Side-chain replacements in an antibody Fv designed against translation initiation factor IF-5A

The starting design is an antibody Fv modelled against translation initiation factor IF-5A from an unclassified Diapherotrites organism. Structures and outcomes are all computed, so each verdict reflects a predicted interface rather than a measured affinity.

Target sequence: MSDFKYVSANSCKEGSIIEIEGFPCKITSAEHSKPGKHGAAKIRFVGVDVFSDRKYNLVAASGDELKTPIIARGNAQVVANLGSTYQLMDLTTYETFEAPIPKEQDLVSKITNGCEVEYIRDDDKVRVLRTK

Starting design: VH: QVQLQQSDAELVKPGASVKISCKASGYISKHYEMHWVKQKPEQGLEWIGYISPYLGSAKYNEKFKGKATLTADKSSSTAYMQLNSLTSEDSAVYFCKMLPRHYWGQGTTLTVSS VL: DIVMTQSQKFMSTSLGNRVSVTCKASQNIYDVLAWFQQKPGQSPKTLIYSASKRHSGVPDRFTGSGSGTDFTLTINNVQSEDLAEYFCQQQVRAPLTFGGGTKLEIK

Predicted starting complex, target first:
Amino acid sequence: MSDFKYVSANSCKEGSIIEIEGFPCKITSAEHSKPGKHGAAKIRFVGVDVFSDRKYNLVAASGDELKTPIIARGNAQVVANLGSTYQLMDLTTYETFEAPIPKEQDLVSKITNGCEVEYIRDDDKVRVLRTK
Amino acid sequence: QVQLQQSDAELVKPGASVKISCKASGYISKHYEMHWVKQKPEQGLEWIGYISPYLGSAKYNEKFKGKATLTADKSSSTAYMQLNSLTSEDSAVYFCKMLPRHYWGQGTTLTVSS
Amino acid sequence: DIVMTQSQKFMSTSLGNRVSVTCKASQNIYDVLAWFQQKPGQSPKTLIYSASKRHSGVPDRFTGSGSGTDFTLTINNVQSEDLAEYFCQQQVRAPLTFGGGTKLEIK
Repeated sequence: MSDFKYVSANSCKEGSIIEIEGFPCKITSAEHSKPGKHGAAKIRFVGVDVFSDRKYNLVAASGDELKTPIIARGNAQVVANLGSTYQLMDLTTYETFEAPIPKEQDLVSKITNGCEVEYIRDDDKVRVLRTK
Repeated sequence: QVQLQQSDAELVKPGASVKISCKASGYISKHYEMHWVKQKPEQGLEWIGYISPYLGSAKYNEKFKGKATLTADKSSSTAYMQLNSLTSEDSAVYFCKMLPRHYWGQGTTLTVSS
Repeated sequence: DIVMTQSQKFMSTSLGNRVSVTCKASQNIYDVLAWFQQKPGQSPKTLIYSASKRHSGVPDRFTGSGSGTDFTLTINNVQSEDLAEYFCQQQVRAPLTFGGGTKLEIK
């Protein structure tokens, strides 16, 4: 289950997480415009899916509310390399779960059994971000 | 300003299906969710699920999977909830509710007579 | 599932008084809570969203407060039209659960 809330588009900035096309995206640009003297203010967002790195765009009226996923962050110990995934254990909850092996080869080279990693999670999606 | 107009009350027999509509009018964001809520007399409110017409996706309370099917017609700004295999436990008032705008429909009373 | 508890099922007050309706979540819901007013025979009306933000057209005598697990709807200067049932709902995680409601009577 994913957590989310609605936040005014006007309060969403670079670094904020918003849902674009159903994906949790980190905003990389927010360009404000006001078409005509009396037209409604608009914001053009460009965001990157925090799990896939794919780029998405969203145009919203500045007074609209946007769905903002609350992405779980955590620290985990790498328990095992299962070949296609790591088995992780969250260091706060002790929940065990699988995470995909990252595509970043320099990150993968740092990961060994017993090391600590920072991860993000949203529902069934997990991504290892870095070693600690 | 947003208005949500629901279809008229229904009286149906057990085992039947019913399809309740909710038409949105006024200023509507493409990214809205239409939520559905059940209220029985003297009982609380239960969240059934929502549909995102733009994304074409729906999410259900596990309790209502198999009972409710949520659909939408983007061209008419209308959301639908179909209730299957009706029993007397399905007799209730059903509301649609739009998020993020936080507007409620007027409710549709469903009576399943046995 | 997140359980939402409104411990007072009934409350009674007089015109002009202040009354507070409480709502407790079984888990942290941040500030992602809405309050609704429902008068007999009517659909719910949104009063407060995001714990403290008033919906369009809601008088400023309605205020919401709280975060995390403990939330309060305060009605100042209670009016006769405030006779209703009040519900909270968490909107952070499906299923989006409601509190059991608090019926406000006005003497």

Numbering is sequential along each chain, and residues without a heavy-chain or light-chain label belong to the target. Light-chain Asp31 and Arg93 form salt bridges with Lys5 and Asp3 near the N-terminus. Heavy-chain Glu33 and Arg101 pair with Lys67 and Asp64, while heavy-chain Leu99 and Pro100 lie against Tyr6.

The first variant changes heavy-chain leucine 55 to proline, heavy-chain leucine 99 to phenylalanine and light-chain valine 92 to tryptophan. The set is predicted to be harmless but no improvement, and is not kept. The proline still meets Glu21, the phenylalanine reaches beyond Tyr6 to Glu65 and Lys67, and the tryptophan covers Asp3, Phe4 and Ile70. However, the pose shifts and hydrogen bonds to Phe4, Tyr6 and Lys67 disappear, perhaps offsetting the added packing.

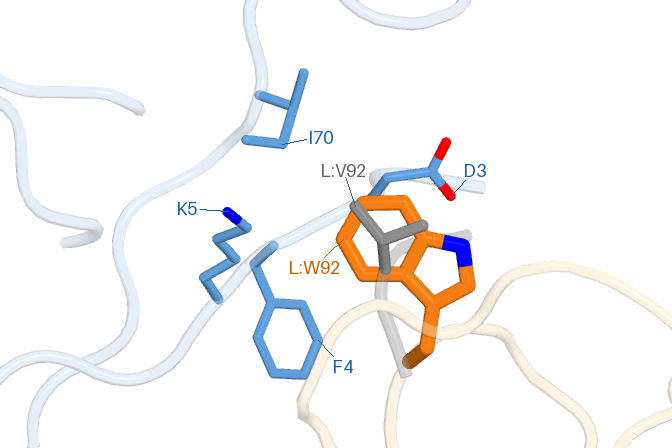
Light-chain valine 92 to tryptophan near Asp3, Phe4, Lys5 and Ile70, with the old side chain gray, the new one orange and target residues blue. In every panel, a dashed line is a polar contact in that particular model; only those that persist from model to model count as bonds in the text.

With heavy-chain leucine 55 to phenylalanine, light-chain tyrosine 30 to aspartate and light-chain aspartate 31 to tyrosine, predicted affinity is far lower. The original residues met Glu21, Ile70 and Lys5, respectively, and the variant has no reliable pose. Losing the charged partner of Lys5 may contribute, but the effects cannot be separated.

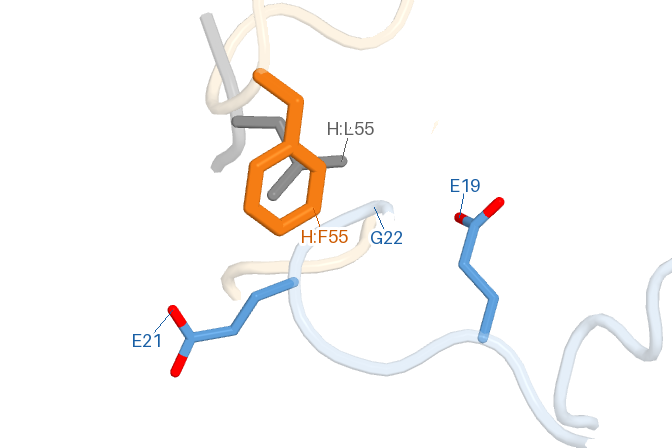
Heavy-chain leucine 55 to phenylalanine near Glu19, Glu21 and Gly22.

Changing light-chain tyrosine 30 to asparagine, tyrosine 49 to arginine and valine 92 to isoleucine is predicted to be very damaging. No dependable pose emerges. The tyrosines lay against Ile70 and Glu65 and the valine against Asp3, so lost aromatic packing is one possible cause.

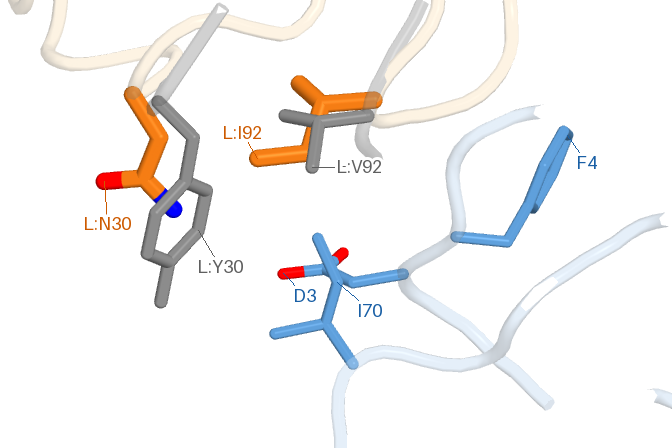
Light-chain valine 92 to isoleucine and tyrosine 30 to asparagine near Asp3, Phe4 and Ile70.

Heavy-chain leucine 99 to isoleucine, paired with light-chain arginine 93 to lysine, comes out behind in the prediction. The leucine touched Tyr6 and the arginine paired with Asp3. Both replacements preserve chemical class, suggesting that shape matters at one or both sites, although the pose is too uncertain to tell.

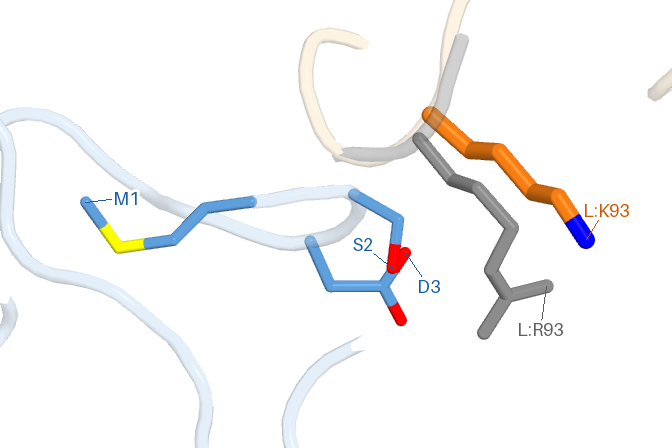
Light-chain arginine 93 to lysine near Met1, Ser2 and Asp3.

The modelled interaction gets much weaker with heavy-chain tyrosine 50 to histidine, heavy-chain leucine 99 to isoleucine and light-chain arginine 93 to glutamate. Again no pose is trustworthy. The glutamate may repel Asp3, but the tyrosine that bonded to Lys67 and the leucine beside Tyr6 are also gone.

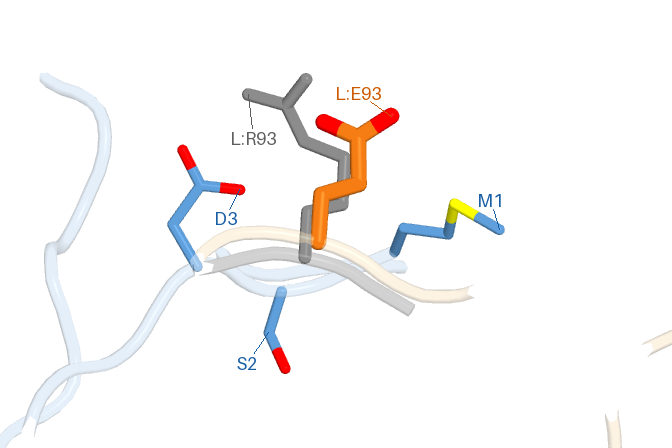
Light-chain arginine 93 to glutamate, laid onto the earlier design's pose near Met1, Ser2 and Asp3.

Heavy-chain arginine 101 to tyrosine with light-chain valine 32 to glutamate is predicted to be strongly harmful. The variant finds no convincing pose. Tyrosine cannot reproduce the salt bridge to Asp64, and glutamate puts a charge where valine rested on Lys5; either could be responsible.

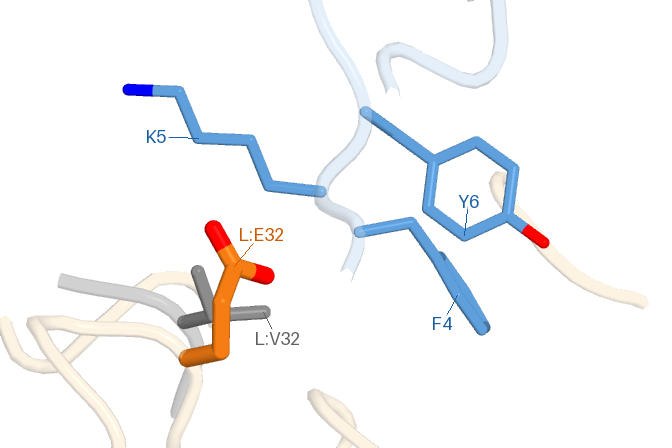
Light-chain valine 32 to glutamate near Phe4, Lys5 and Tyr6.

Light-chain valine 92 to threonine is predicted to be helpful and becomes the best design so far. Threonine gives up packing on Asp3 but keeps the backbone-to-backbone hydrogen bond with Phe4 and adds another to that residue's backbone. Its hydroxyl probably suits the exposed strand edge with little change in size. Light-chain Tyr30 now bonds to Asp3, while heavy-chain Leu99 loosens from Tyr6.

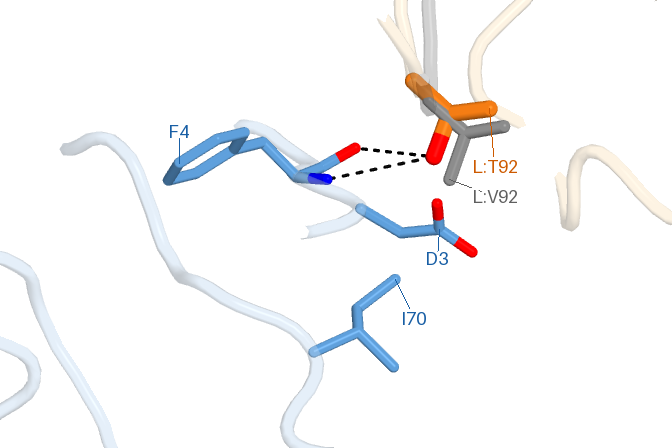
Light-chain valine 92 to threonine near Asp3, Phe4 and Ile70.

On this background, light-chain valine 32 to threonine gives lower predicted affinity. Contact with Lys5 persists, but the newly gained hydrogen bonds to Asp3 and Phe4 are lost. A nonpolar group may sit better along the hydrocarbon part of the lysine.

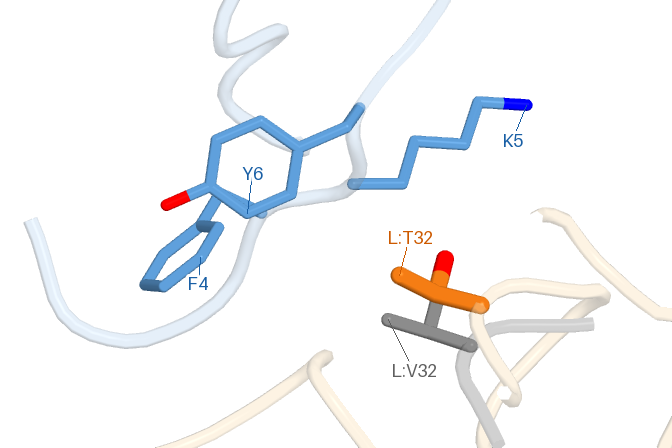
Light-chain valine 32 to threonine near Phe4, Lys5 and Tyr6.

Heavy-chain histidine 31 to asparagine is predicted to be tolerated, with no clear gain, and is not adopted. Histidine rests against Leu58, whereas asparagine only grazes it, suggesting that this contact contributes little.

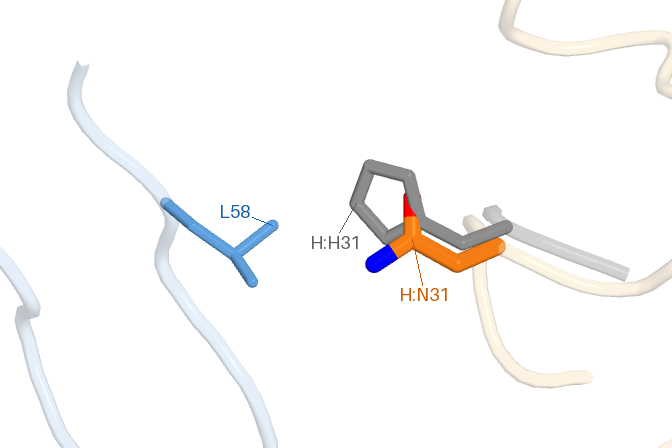
Heavy-chain histidine 31 to asparagine near Leu58.

Light-chain threonine 92 to tryptophan comes out far behind in the prediction. The pose is unreliable, and the hydroxyl suited to the Phe4 backbone is gone. Tryptophan was accommodated in the first variant, with other replacements and a shifted pose, so its bulk may be a problem only in some settings.

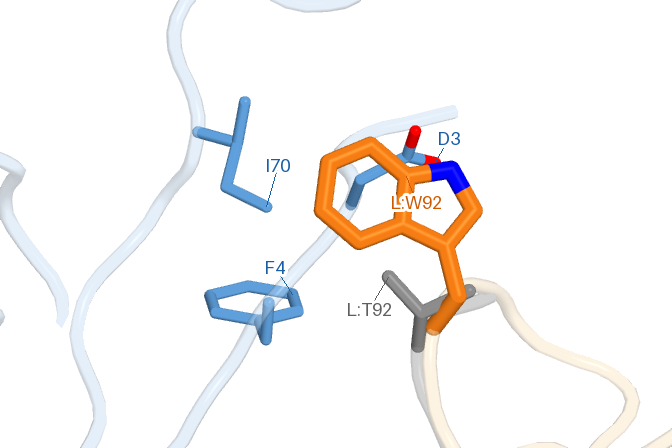
Light-chain threonine 92 to tryptophan, laid onto the earlier design's pose near Asp3, Phe4 and Ile70.

For light-chain threonine 92 to asparagine, the modelled interaction is much weaker. No credible pose remains. Asparagine can also form hydrogen bonds, so the fit against Phe4 seems to depend on threonine's geometry as well as its polarity.

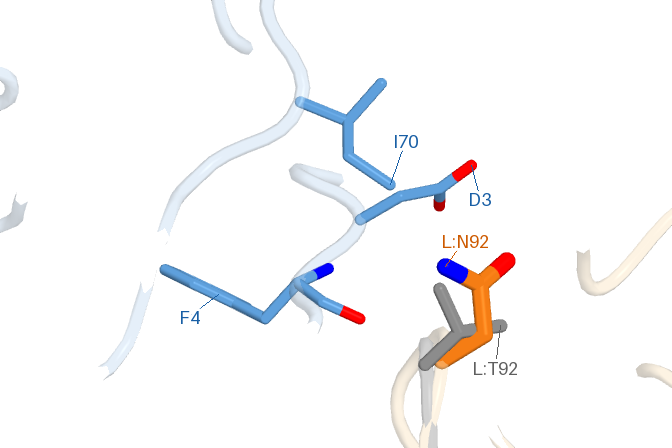
Light-chain threonine 92 to asparagine, laid onto the earlier design's pose near Asp3, Phe4 and Ile70.

Light-chain alanine 94 to tyrosine is predicted to be advantageous and is carried forward. Alanine made no lasting contact, whereas tyrosine lies against Phe4 and hydrogen-bonds to Lys67. A ring tipped with a hydroxyl appears well suited to linking these nonpolar and charged neighbors.

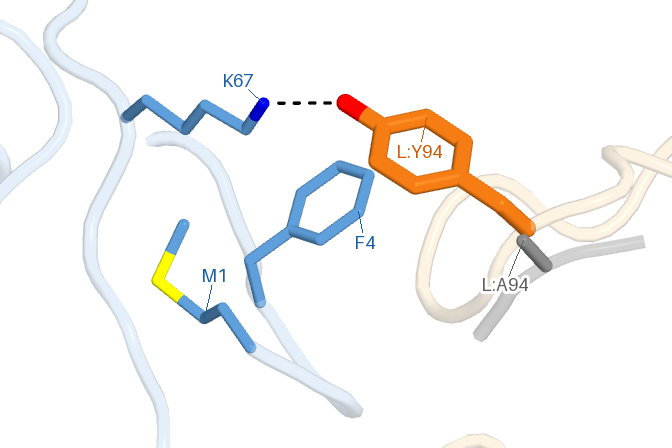
Light-chain alanine 94 to tyrosine near Met1, Phe4 and Lys67.

Retested on the updated design, light-chain valine 32 to threonine is predicted to be harmful. Both side chains meet Lys5, and heavy-chain Leu99 even regains Tyr6. The contacts do not explain the decline, although it agrees with the earlier preference for valine.

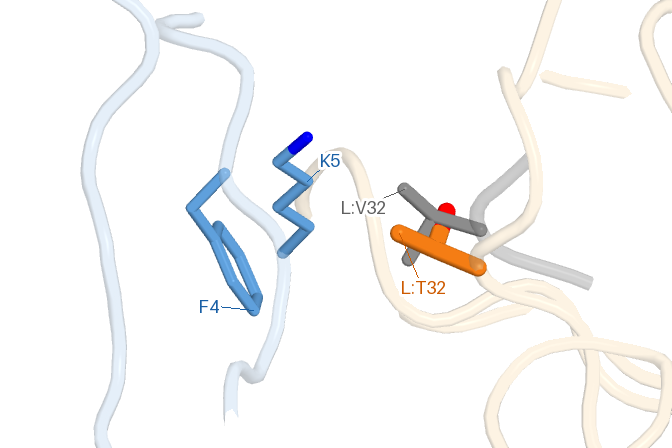
Light-chain valine 32 to threonine near Phe4 and Lys5.

The combination of heavy-chain lysine 30 to threonine, leucine 55 to phenylalanine and arginine 101 to lysine comes out ahead in the prediction, and all three are kept. Position 30 still has no steady contact, phenylalanine takes over the packing on Glu21, and lysine preserves the Asp64 salt bridge. Light-chain Tyr30 gains contact with Lys5, and light-chain Lys53 pairs with Glu65. No single replacement can be credited, but the phenylalanine, also present in the second variant, is evidently acceptable here.

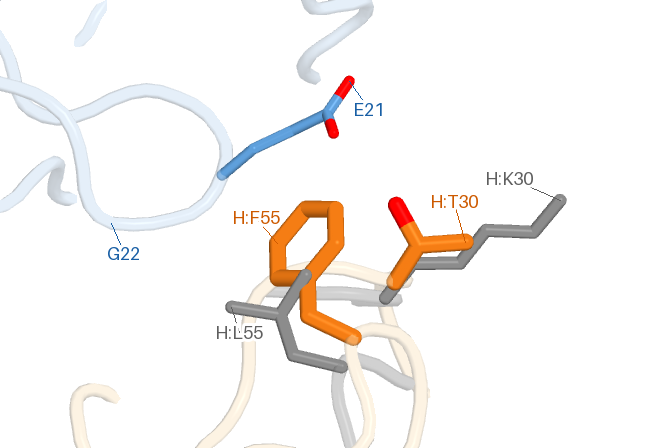
Heavy-chain leucine 55 to phenylalanine and lysine 30 to threonine near Glu21 and Gly22.

With heavy-chain leucine 99 to tryptophan and light-chain isoleucine 29 to valine, predicted affinity is higher, and both are retained. Leucine only brushed Tyr6, whereas tryptophan spans Tyr6, Glu65, Leu66 and Lys67 and hydrogen-bonds to Glu65. Heavy-chain Ser29 and His102 gain bonds to Asp64 and Glu65, though the light-chain Lys53 salt bridge is lost. Light-chain position 29 has no steady contact before or after, making tryptophan the likelier contributor.

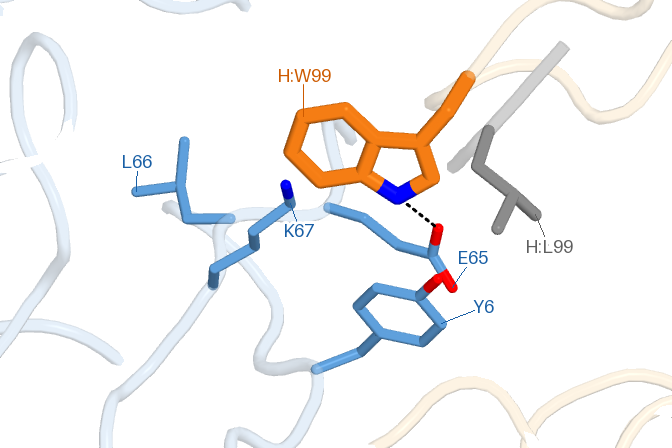
Heavy-chain leucine 99 to tryptophan near Tyr6, Glu65, Leu66 and Lys67.

Heavy-chain tryptophan 99 to valine is predicted to be damaging and is discarded. Valine scarcely reaches Tyr6, and the Glu65 hydrogen bonds from heavy-chain positions 31, 99 and 102 disappear. This single replacement supports the inference that the large ring fills the site and steadies its neighbors.

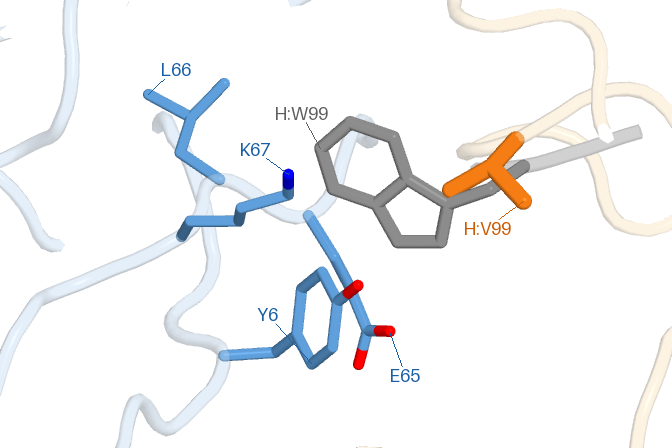
Heavy-chain tryptophan 99 to valine near Tyr6, Glu65, Leu66 and Lys67.

The best design overall carries heavy-chain Thr30, Phe55, Trp99 and Lys101 with light-chain Val29, Thr92 and Tyr94. It comes out far ahead of the start, with a confidently predicted interface.

Final design: VH: QVQLQQSDAELVKPGASVKISCKASGYISTHYEMHWVKQKPEQGLEWIGYISPYFGSAKYNEKFKGKATLTADKSSSTAYMQLNSLTSEDSAVYFCKMWPKHYWGQGTTLTVSS VL: DIVMTQSQKFMSTSLGNRVSVTCKASQNVYDVLAWFQQKPGQSPKTLIYSASKRHSGVPDRFTGSGSGTDFTLTINNVQSEDLAEYFCQQQTRYPLTFGGGTKLEIK

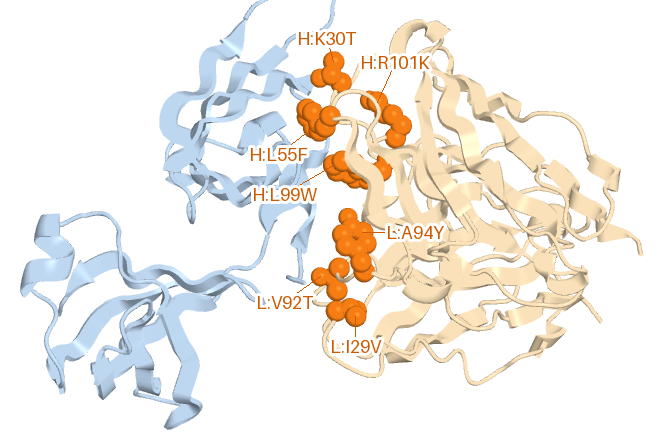
The whole final complex, with the target pale blue, the binder pale orange and side chains that differ from the start as orange spheres.

The predictions favor a binder that joins the Phe4–Tyr6 strand to the Asp64–Lys67 stretch. The clearest preferences are tryptophan at heavy-chain 99 across Tyr6 and Glu65–Lys67, threonine at light-chain 92 against the Phe4 backbone, tyrosine at light-chain 94 between Phe4 and Lys67, and nonpolar valine at light-chain 32 beside Lys5. Less directly, they favor keeping light-chain Tyr30 and Tyr49 and the salt bridges from light-chain Arg93 to Asp3, heavy-chain Lys101 to Asp64 and heavy-chain Glu33 to Lys67, although that glutamate also lies near the like-charged Glu19. They argue against a small side chain at heavy-chain 99, a polar one at light-chain 32, exchanging light-chain Thr92 for asparagine or tryptophan and, more tentatively, a negative charge facing Asp3.